YhbY, from Eubacteriales, is the target: an RNA-binding protein involved in ribosome assembly. The binder is a minibinder of 64 residues. Its structures and the effects on binding described below are all computed, so each effect is a prediction from a model, not a measurement.

Target sequence: MAINGNQRAYLRAEANSLDSLLHIGKDDVNENIITELDNLLRTRELVKVTVLKTNTTPIKELANDLAEKTAADIVQVIGRKFVLYKFSEELAKKGKTIYNL

Starting binder sequence: ENLEWSEENEELVRRHAAFVRAAHQRLMEAGPDDPEARREFREAARQYDEVWERAQAEAEEQQQ

Structure prediction before any mutation:
Amino acid sequence: MAINGNQRAYLRAEANSLDSLLHIGKDDVNENIITELDNLLRTRELVKVTVLKTNTTPIKELANDLAEKTAADIVQVIGRKFVLYKFSEELAKKGKTIYNL
Amino acid sequence: ENLEWSEENEELVRRHAAFVRAAHQRLMEAGPDDPEARREFREAARQYDEVWERAQAEAEEQQQ
């Protein structure tokens, strides 16, 4: 458990204005998707993902799987979207983390 | 599938998200254990969740 309930609530509010940066379509999770999500988390920390209707995997299951594989925290699951958060050590080394937790 | 919220609900949710962000900033300035700042943050977060859930429920009714 990396983030607590107050932190998750704050991040949900921050995520409200986010656009989805990753769209998961017909193909299930693969190394390309995981690599892209890792890159997004490393540079953005808070990432909204949309699962297109062509993917039939339950959204919560997909969110859990990707969160596990990227070592991220699930902030929110809404309809066909979910939001992940991961502290970026890369940004922290530069003093440029985006979300104050 | 994304649900379309009314503009009224989108604005209300946006406003309360801003309240949460402001309360969070004050909490970080006061210290995460400050009881008044914690109380204010929790209330803002509660209101945000309430408004958000209302927007979602209304959108679901309209989609039907």

The site on the target is mostly helical, with Asn6, Ala9, Tyr10, Arg12, Ala13, Glu14 and Asn16 on helices. Gln76, Val77 and Ile78 add a strand, and Arg80 and Asn100 sit in loops. It therefore mixes small alanines, an aromatic ring, a greasy isoleucine and two positive charges.

In the starting model, two binder helices cover this surface. From helix 1, Ala17 and Val20 pack on target Ala13, Arg21 on Glu14 and Met28 on Asn100, while His24 packs on Tyr10 and hydrogen-bonds to the backbone of Asn100. From helix 2, Phe41 packs on Asn6, Ala9 and Tyr10, Tyr48 on Ala13 and Trp52 on Ile78, and Asp49 forms a salt bridge with Arg12. Binder Glu1, in the N-terminal loop, lies against Arg80. This design is the first reference.

## Trial 1: N2Q and A17P

The mutations N2Q, in the binder's N-terminal loop, and A17P, in helix 1, are predicted together to impair binding severely, and the reference stays. Asn2 has no steady target contact, while Ala17 packs on target Ala13. The double mutant gives no reliable pose. Proline tends to disrupt a helix, which may contribute, but the pair is not separated.

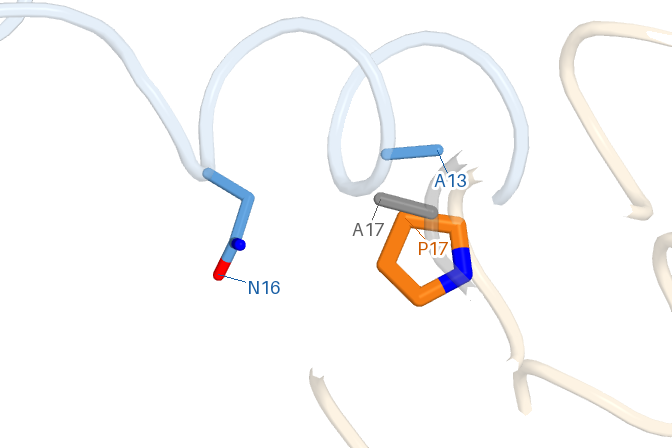
Close-up of A17P, old side chain in gray and new one in orange, with target residues Ala13 and Asn16 in blue. In every panel, a dashed line is a polar contact in that particular model; the text goes by what most predictions agree on, which may be fewer bonds.

## Trial 2: D49G

With the helix 2 mutation D49G, the modelled interaction gets weaker, and the reference is kept. Asp49 forms a salt bridge with target Arg12; Gly49 has no side chain to replace it and makes no steady contact. Losing a negative charge beside an arginine is a likely reason.

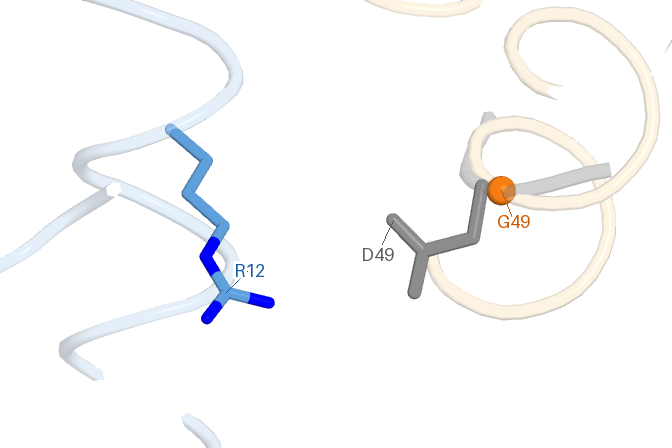
Close-up of D49G with target residue Arg12.

## Trial 3: R21M and Y48F

R21M in helix 1 and Y48F in helix 2 are tried together, and the double mutant is expected to be a stronger binder. It becomes the new reference. Met21 still packs on target Glu14, as Arg21 does. Phe48 keeps the contact of Tyr48 with Ala13 and adds one with Arg12. The less polar ring may suit this patch, but this trial alone cannot say which mutation helps.

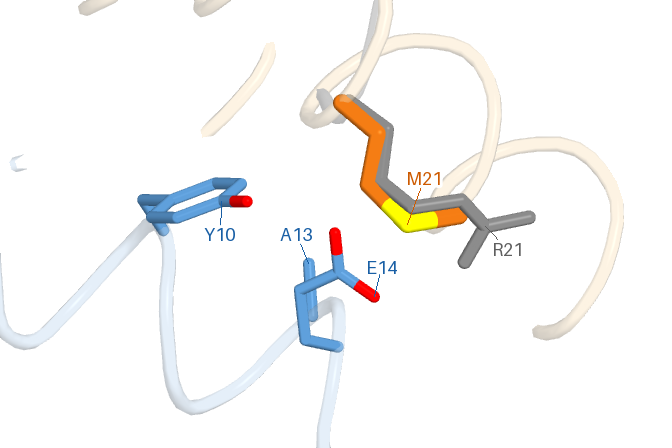
Close-up of R21M with target residues Tyr10, Ala13 and Glu14.

## Trial 4: A45L

The mutation A45L, in helix 2, is predicted to stabilize the complex, and the design carrying it becomes the reference. Ala45 only grazes target Ala9, whereas Leu45 packs on Asn6, Ala9 and Tyr10. Elsewhere, binder Trp5 now packs on Ile78, Ala17 reaches Asn16 and His24 gains a hydrogen bond to Tyr10. In exchange, Phe41 leaves Asn6 and Asp49 loses its salt bridge with Arg12. The larger hydrophobic side chain probably fills space that alanine leaves open.

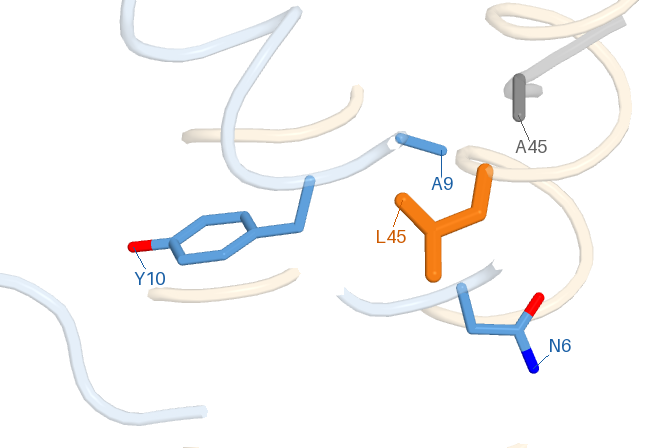
Close-up of A45L with target residues Asn6, Ala9 and Tyr10.

## Trial 5: F48Y

F48Y puts the original tyrosine back in helix 2 and is predicted to destabilize the complex strongly; the reference stands. Phe48 packs on target Ala9, Arg12 and Ala13, but Tyr48 keeps only Ala13. Asp49 regains its salt bridge with Arg12, while Trp52 and Glu53 lose their contacts with that same arginine. The added hydroxyl may be poorly suited to this mainly nonpolar packing. The result also supports Phe48 as a useful part of trial 3, though here it is tested alongside Leu45.

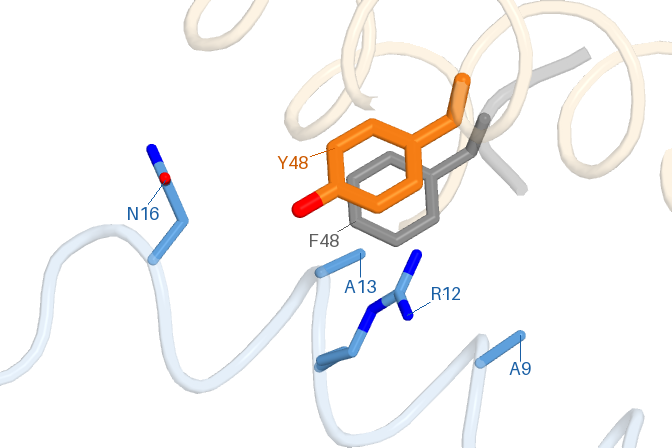
Close-up of F48Y with target residues Ala9, Arg12, Ala13 and Asn16.

## Trial 6: F48V

At the same helix 2 position, F48V is expected to make a much weaker binder, so nothing is carried forward. Phe48 covers target Ala9, Arg12 and Ala13; the valine variant yields no pose firm enough to read contacts from. Valine is hydrophobic too, but smaller and without a ring, so it probably cannot cover the same surface.

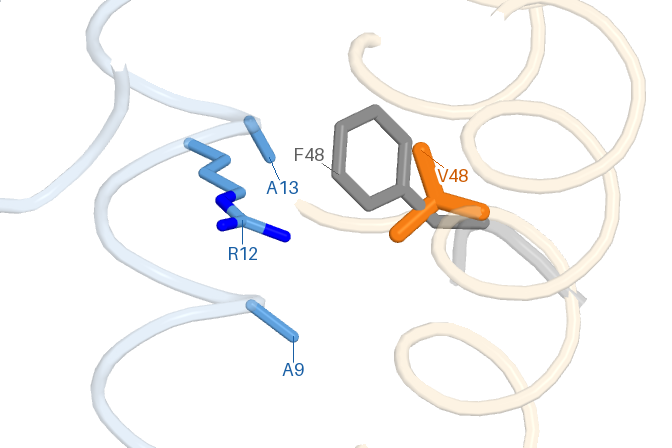
Close-up of F48V, laid onto the earlier design's pose, with target residues Ala9, Arg12 and Ala13.

## Trial 7: D49Y

Under D49Y, in helix 2, the modelled interaction gets much weaker, and the reference remains. Asp49 now makes only slight contact with target Ala9, and the Tyr49 model settles on no trustworthy pose. As with glycine in trial 2, a negative charge near Arg12 is lost, which may matter. The faint contact of Asp49 does not by itself explain so large a drop.

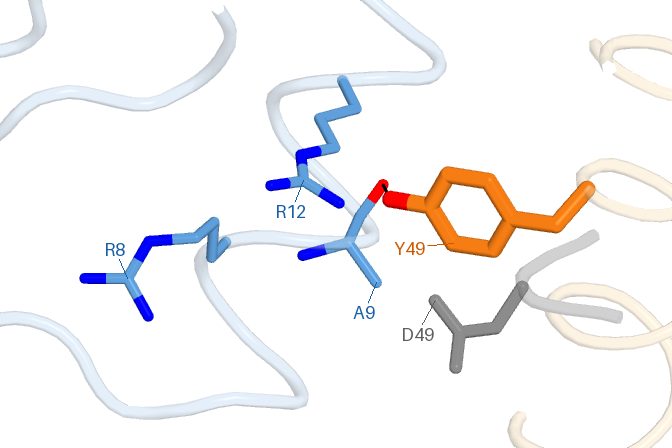
Close-up of D49Y with target residues Arg8, Ala9 and Arg12.

## Trial 8: H24Y

H24Y, in helix 1, is predicted to impair binding, and the reference is unchanged. His24 packs on target Tyr10, hydrogen-bonds to it and also hydrogen-bonds to the backbone of Asn100. Tyr24 packs on Asn6 and Tyr10 but makes neither hydrogen bond. The whole pose shifts: binder Asn2 gains Lys81, Met21 gains Tyr10 and Phe41 gains Asn6, while Trp5 loses Ile78, Ala17 loses Asn16 and Met28 loses Asn100. The missing polar contacts are a plausible cause.

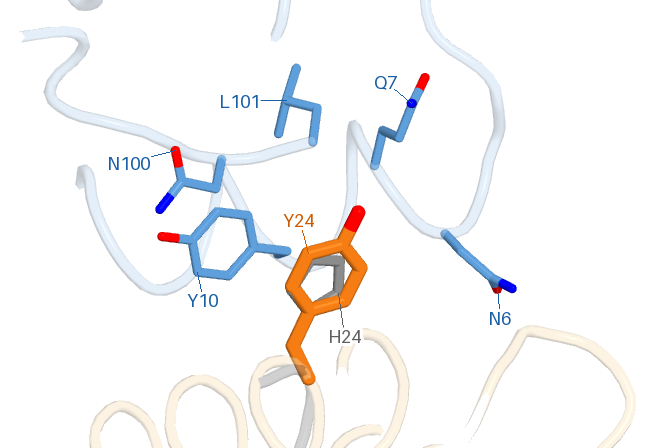
Close-up of H24Y, the old binder laid onto the new pose, with target residues Asn6, Gln7, Tyr10, Asn100 and Leu101.

## Trial 9: H24K and F41Y

H24K in helix 1 and F41Y in helix 2 together leave the predicted binding about level with the reference, which is retained. Lys24 packs on target Tyr10 and Asn100 and keeps the hydrogen bond to the Asn100 backbone, though not the one to Tyr10. Tyr41 has only a slight contact with Tyr10, where Phe41 packs firmly. Met21 gains contacts with Tyr10 and Ala13. The kept hydrogen bond may help lysine stand in for histidine, but the two effects cannot be told apart.

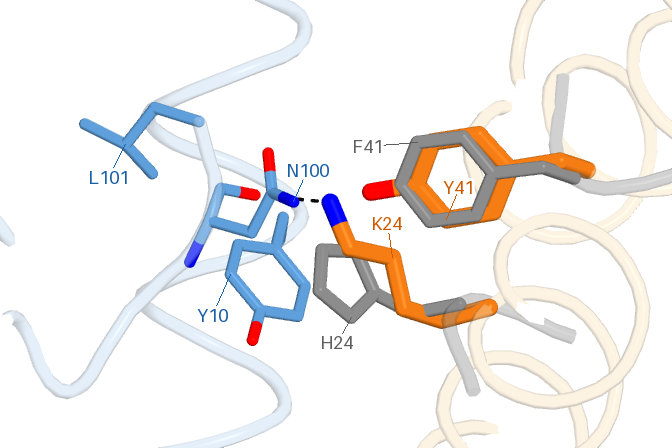
Close-up of H24K and F41Y with target residues Tyr10, Asn100 and Leu101.

## Trial 10: H24E and E53D

The pair H24E, in helix 1, and E53D, in helix 2, is expected to be a far weaker binder, and the reference holds. His24 has its contacts with target Tyr10 and Asn100, and Glu53 a salt bridge with Arg12; the double mutant has no dependable pose. Asp53 keeps the charge on a shorter side chain, while Glu24 introduces a negative one. Either change could be responsible.

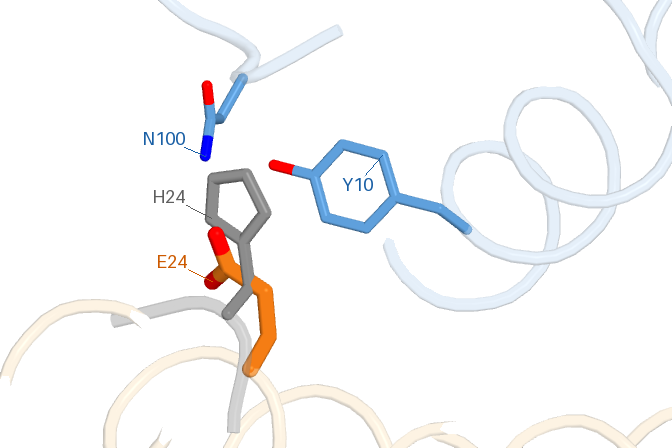
Close-up of H24E with target residues Tyr10 and Asn100.

## Trial 11: E4K and W52F

E4K in the N-terminal loop and W52F in helix 2 are together predicted to destabilize the complex badly, so the reference stays. Glu4 has no steady contact with the target, but Trp52 packs on Arg12, Gln76 and Ile78. No clear pose emerges for the variant. Phenylalanine is smaller than tryptophan and may cover less of this area, although the charge reversal at position 4 is not ruled out.

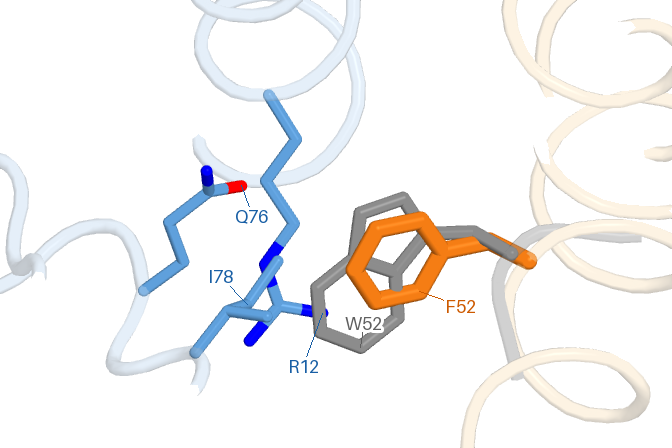
Close-up of W52F, laid onto the earlier design's pose, with target residues Arg12, Gln76 and Ile78.

## Trial 12: L45S

L45S, in helix 2, makes the modelled interaction much weaker, and the reference is kept. Leu45 packs on target Asn6, Ala9 and Tyr10; Ser45 just touches Ala9. The pose shifts, and Trp5, Ala17 and His24 lose the contacts with Ile78, Asn16 and Tyr10 that arrive with A45L. Phe41 regains Asn6 and Asp49 its salt bridge with Arg12, without making up the difference. A small, polar side chain is probably a poor replacement for leucine here.

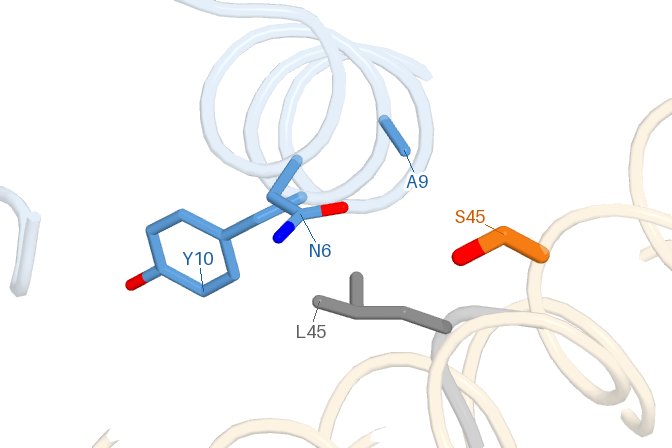
Close-up of L45S with target residues Asn6, Ala9 and Tyr10.

## Trial 13: V13L and F48I

V13L in helix 1 and F48I in helix 2 are predicted as a pair to impair binding greatly, leaving the reference in place. Val13 lies at the edge of the interface, lightly touching target Asn16, while Phe48 packs on Ala9, Arg12 and Ala13. The variant's pose is too uncertain to interpret. Loss of the aromatic ring may contribute, as with valine in trial 6, but V13L is not tested alone.

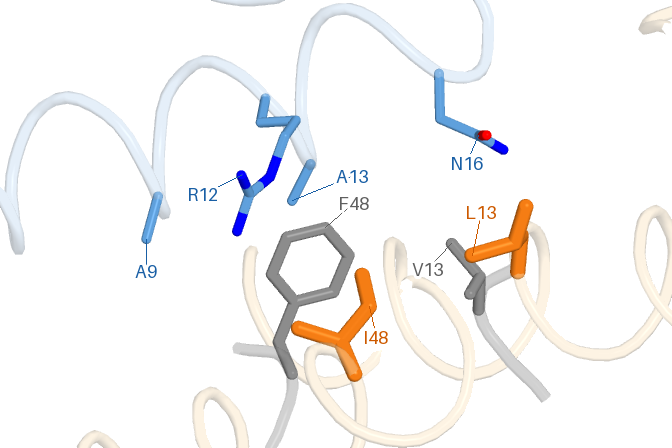
Close-up of F48I and V13L with target residues Ala9, Arg12, Ala13 and Asn16.

## Trial 14: E1M

E1M, at the binder's first residue, is expected to be a much weaker binder, and the reference does not change. Glu1 makes only a marginal contact with target Arg80, and the Met1 variant has no convincing pose. Removing a negative charge near an arginine may cost something, but the contacts do not account for the size of the effect.

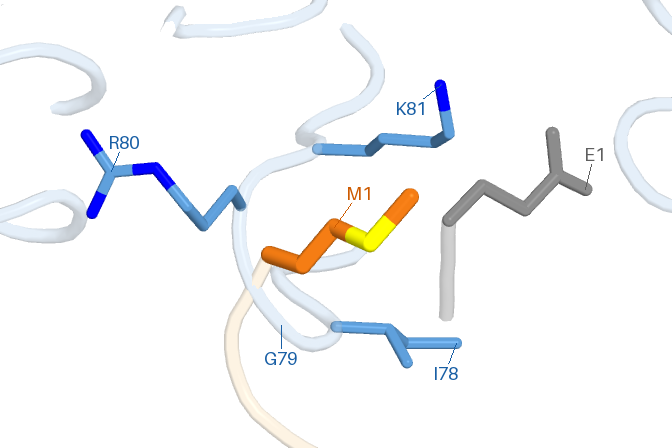
Close-up of E1M, laid onto the earlier design's pose, with target residues Ile78, Gly79, Arg80 and Lys81.

## Trial 15: N2E and F48Y

N2E in the N-terminal loop, combined with F48Y in helix 2, is predicted to weaken binding sharply; the reference stands. Glu2 packs on target Arg80 and forms a salt bridge with it, where Asn2 has no steady contact. Tyr48 keeps Arg12 and Ala13 but loses Ala9. Asp49 regains its salt bridge with Arg12, and His24 loses its hydrogen bond to Tyr10. The outcome resembles that of F48Y alone, so the new charge pair does not appear to offset tyrosine.

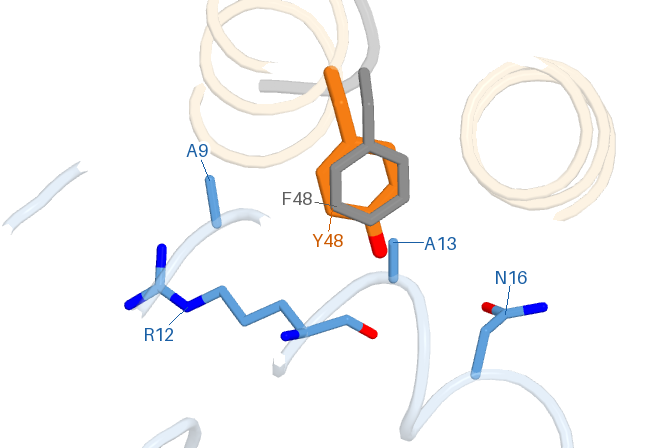
Close-up of F48Y with target residues Ala9, Arg12, Ala13 and Asn16.

## Trial 16: N2E

N2E on its own leaves the predicted binding essentially unchanged, and the reference is retained. Glu2 again packs on target Arg80 and forms a salt bridge with it. The charges match, but a salt bridge at an exposed surface often adds little net stability, which may be the case here.

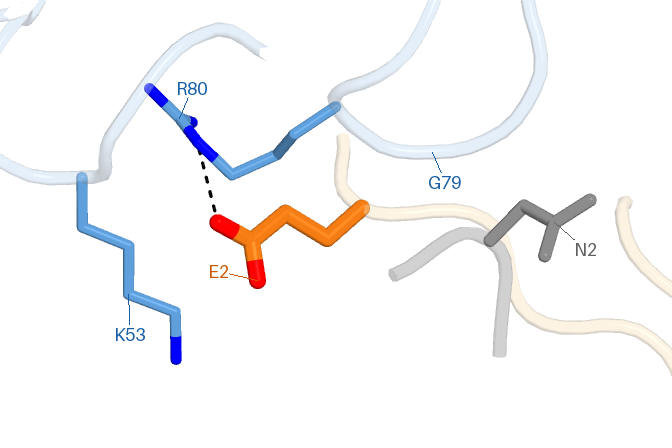
Close-up of N2E, the old binder laid onto the new pose, with target residues Lys53, Gly79 and Arg80.

## Trial 17: R42A and F48H

R42A and F48H, both in helix 2, are together predicted to destabilize the complex severely, and the reference is not replaced. Arg42 only brushes target Asn6, whereas Phe48 packs on Ala9, Arg12 and Ala13. The double mutant gives no usable pose. Histidine keeps a ring but is more polar than phenylalanine, a possible reason, with the share of R42A unknown.

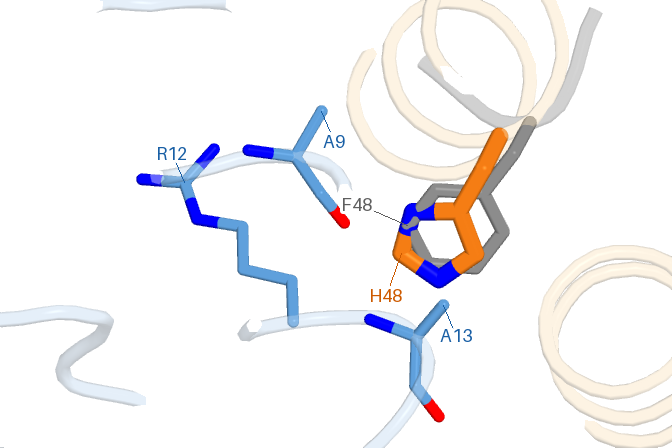
Close-up of F48H, laid onto the earlier design's pose, with target residues Ala9, Arg12 and Ala13.

## The final design

The best design is the reference set in trial 4. It differs from the start by R21M, Y48F and A45L, and is predicted to bind far more strongly.

Final binder sequence: ENLEWSEENEELVRRHAAFVMAAHQRLMEAGPDDPEARREFREALRQFDEVWERAQAEAEEQQQ

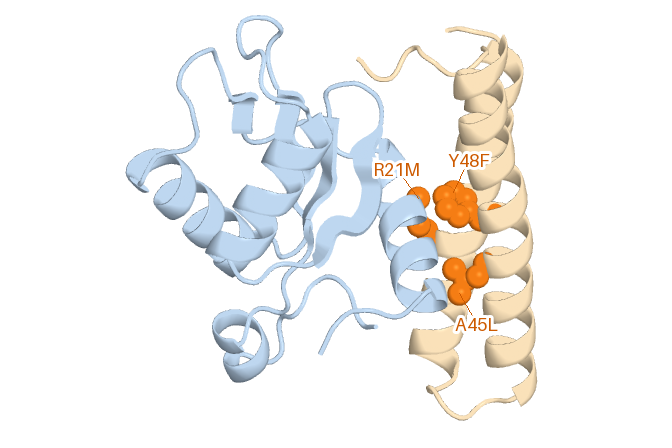
The whole final complex, target in pale blue and binder in pale orange, with the side chains that differ from the start as orange spheres.

## What this target wants from a binder

The predictions favor a hydrophobic core on helix 2. Position 48, facing target Ala9, Arg12 and Ala13, favors phenylalanine: tyrosine and valine each do much worse alone, and isoleucine and histidine do so in pairs. Position 45, over Asn6, Ala9 and Tyr10, favors leucine over both alanine and serine. Tryptophan at 52, reaching Arg12, Gln76 and Ile78, looks worth keeping, though phenylalanine there is tested only alongside E4K.

On helix 1, position 24 favors a side chain that can hydrogen-bond to the backbone of Asn100 while packing on Tyr10. Histidine does this, and lysine is tolerated together with F41Y. Tyrosine is worse, and glutamate fails in a pair. Methionine at 21 is compatible with the best design, but its own contribution is unresolved.

Near target Arg12 and Arg80, the predictions favor keeping the binder's acidic residues. Replacing Asp49 or Glu1 is costly, even where their visible contacts are slight, and Glu53 pairs with Arg12. Adding another acid at position 2 brings a salt bridge but no predicted gain. What to avoid, then, is a small or polar side chain at 45, any of the tested substitutes for Phe48, and the loss of acidic residues at 49 and 1. Proline at 17 is also a risk, though it is tested only together with N2Q.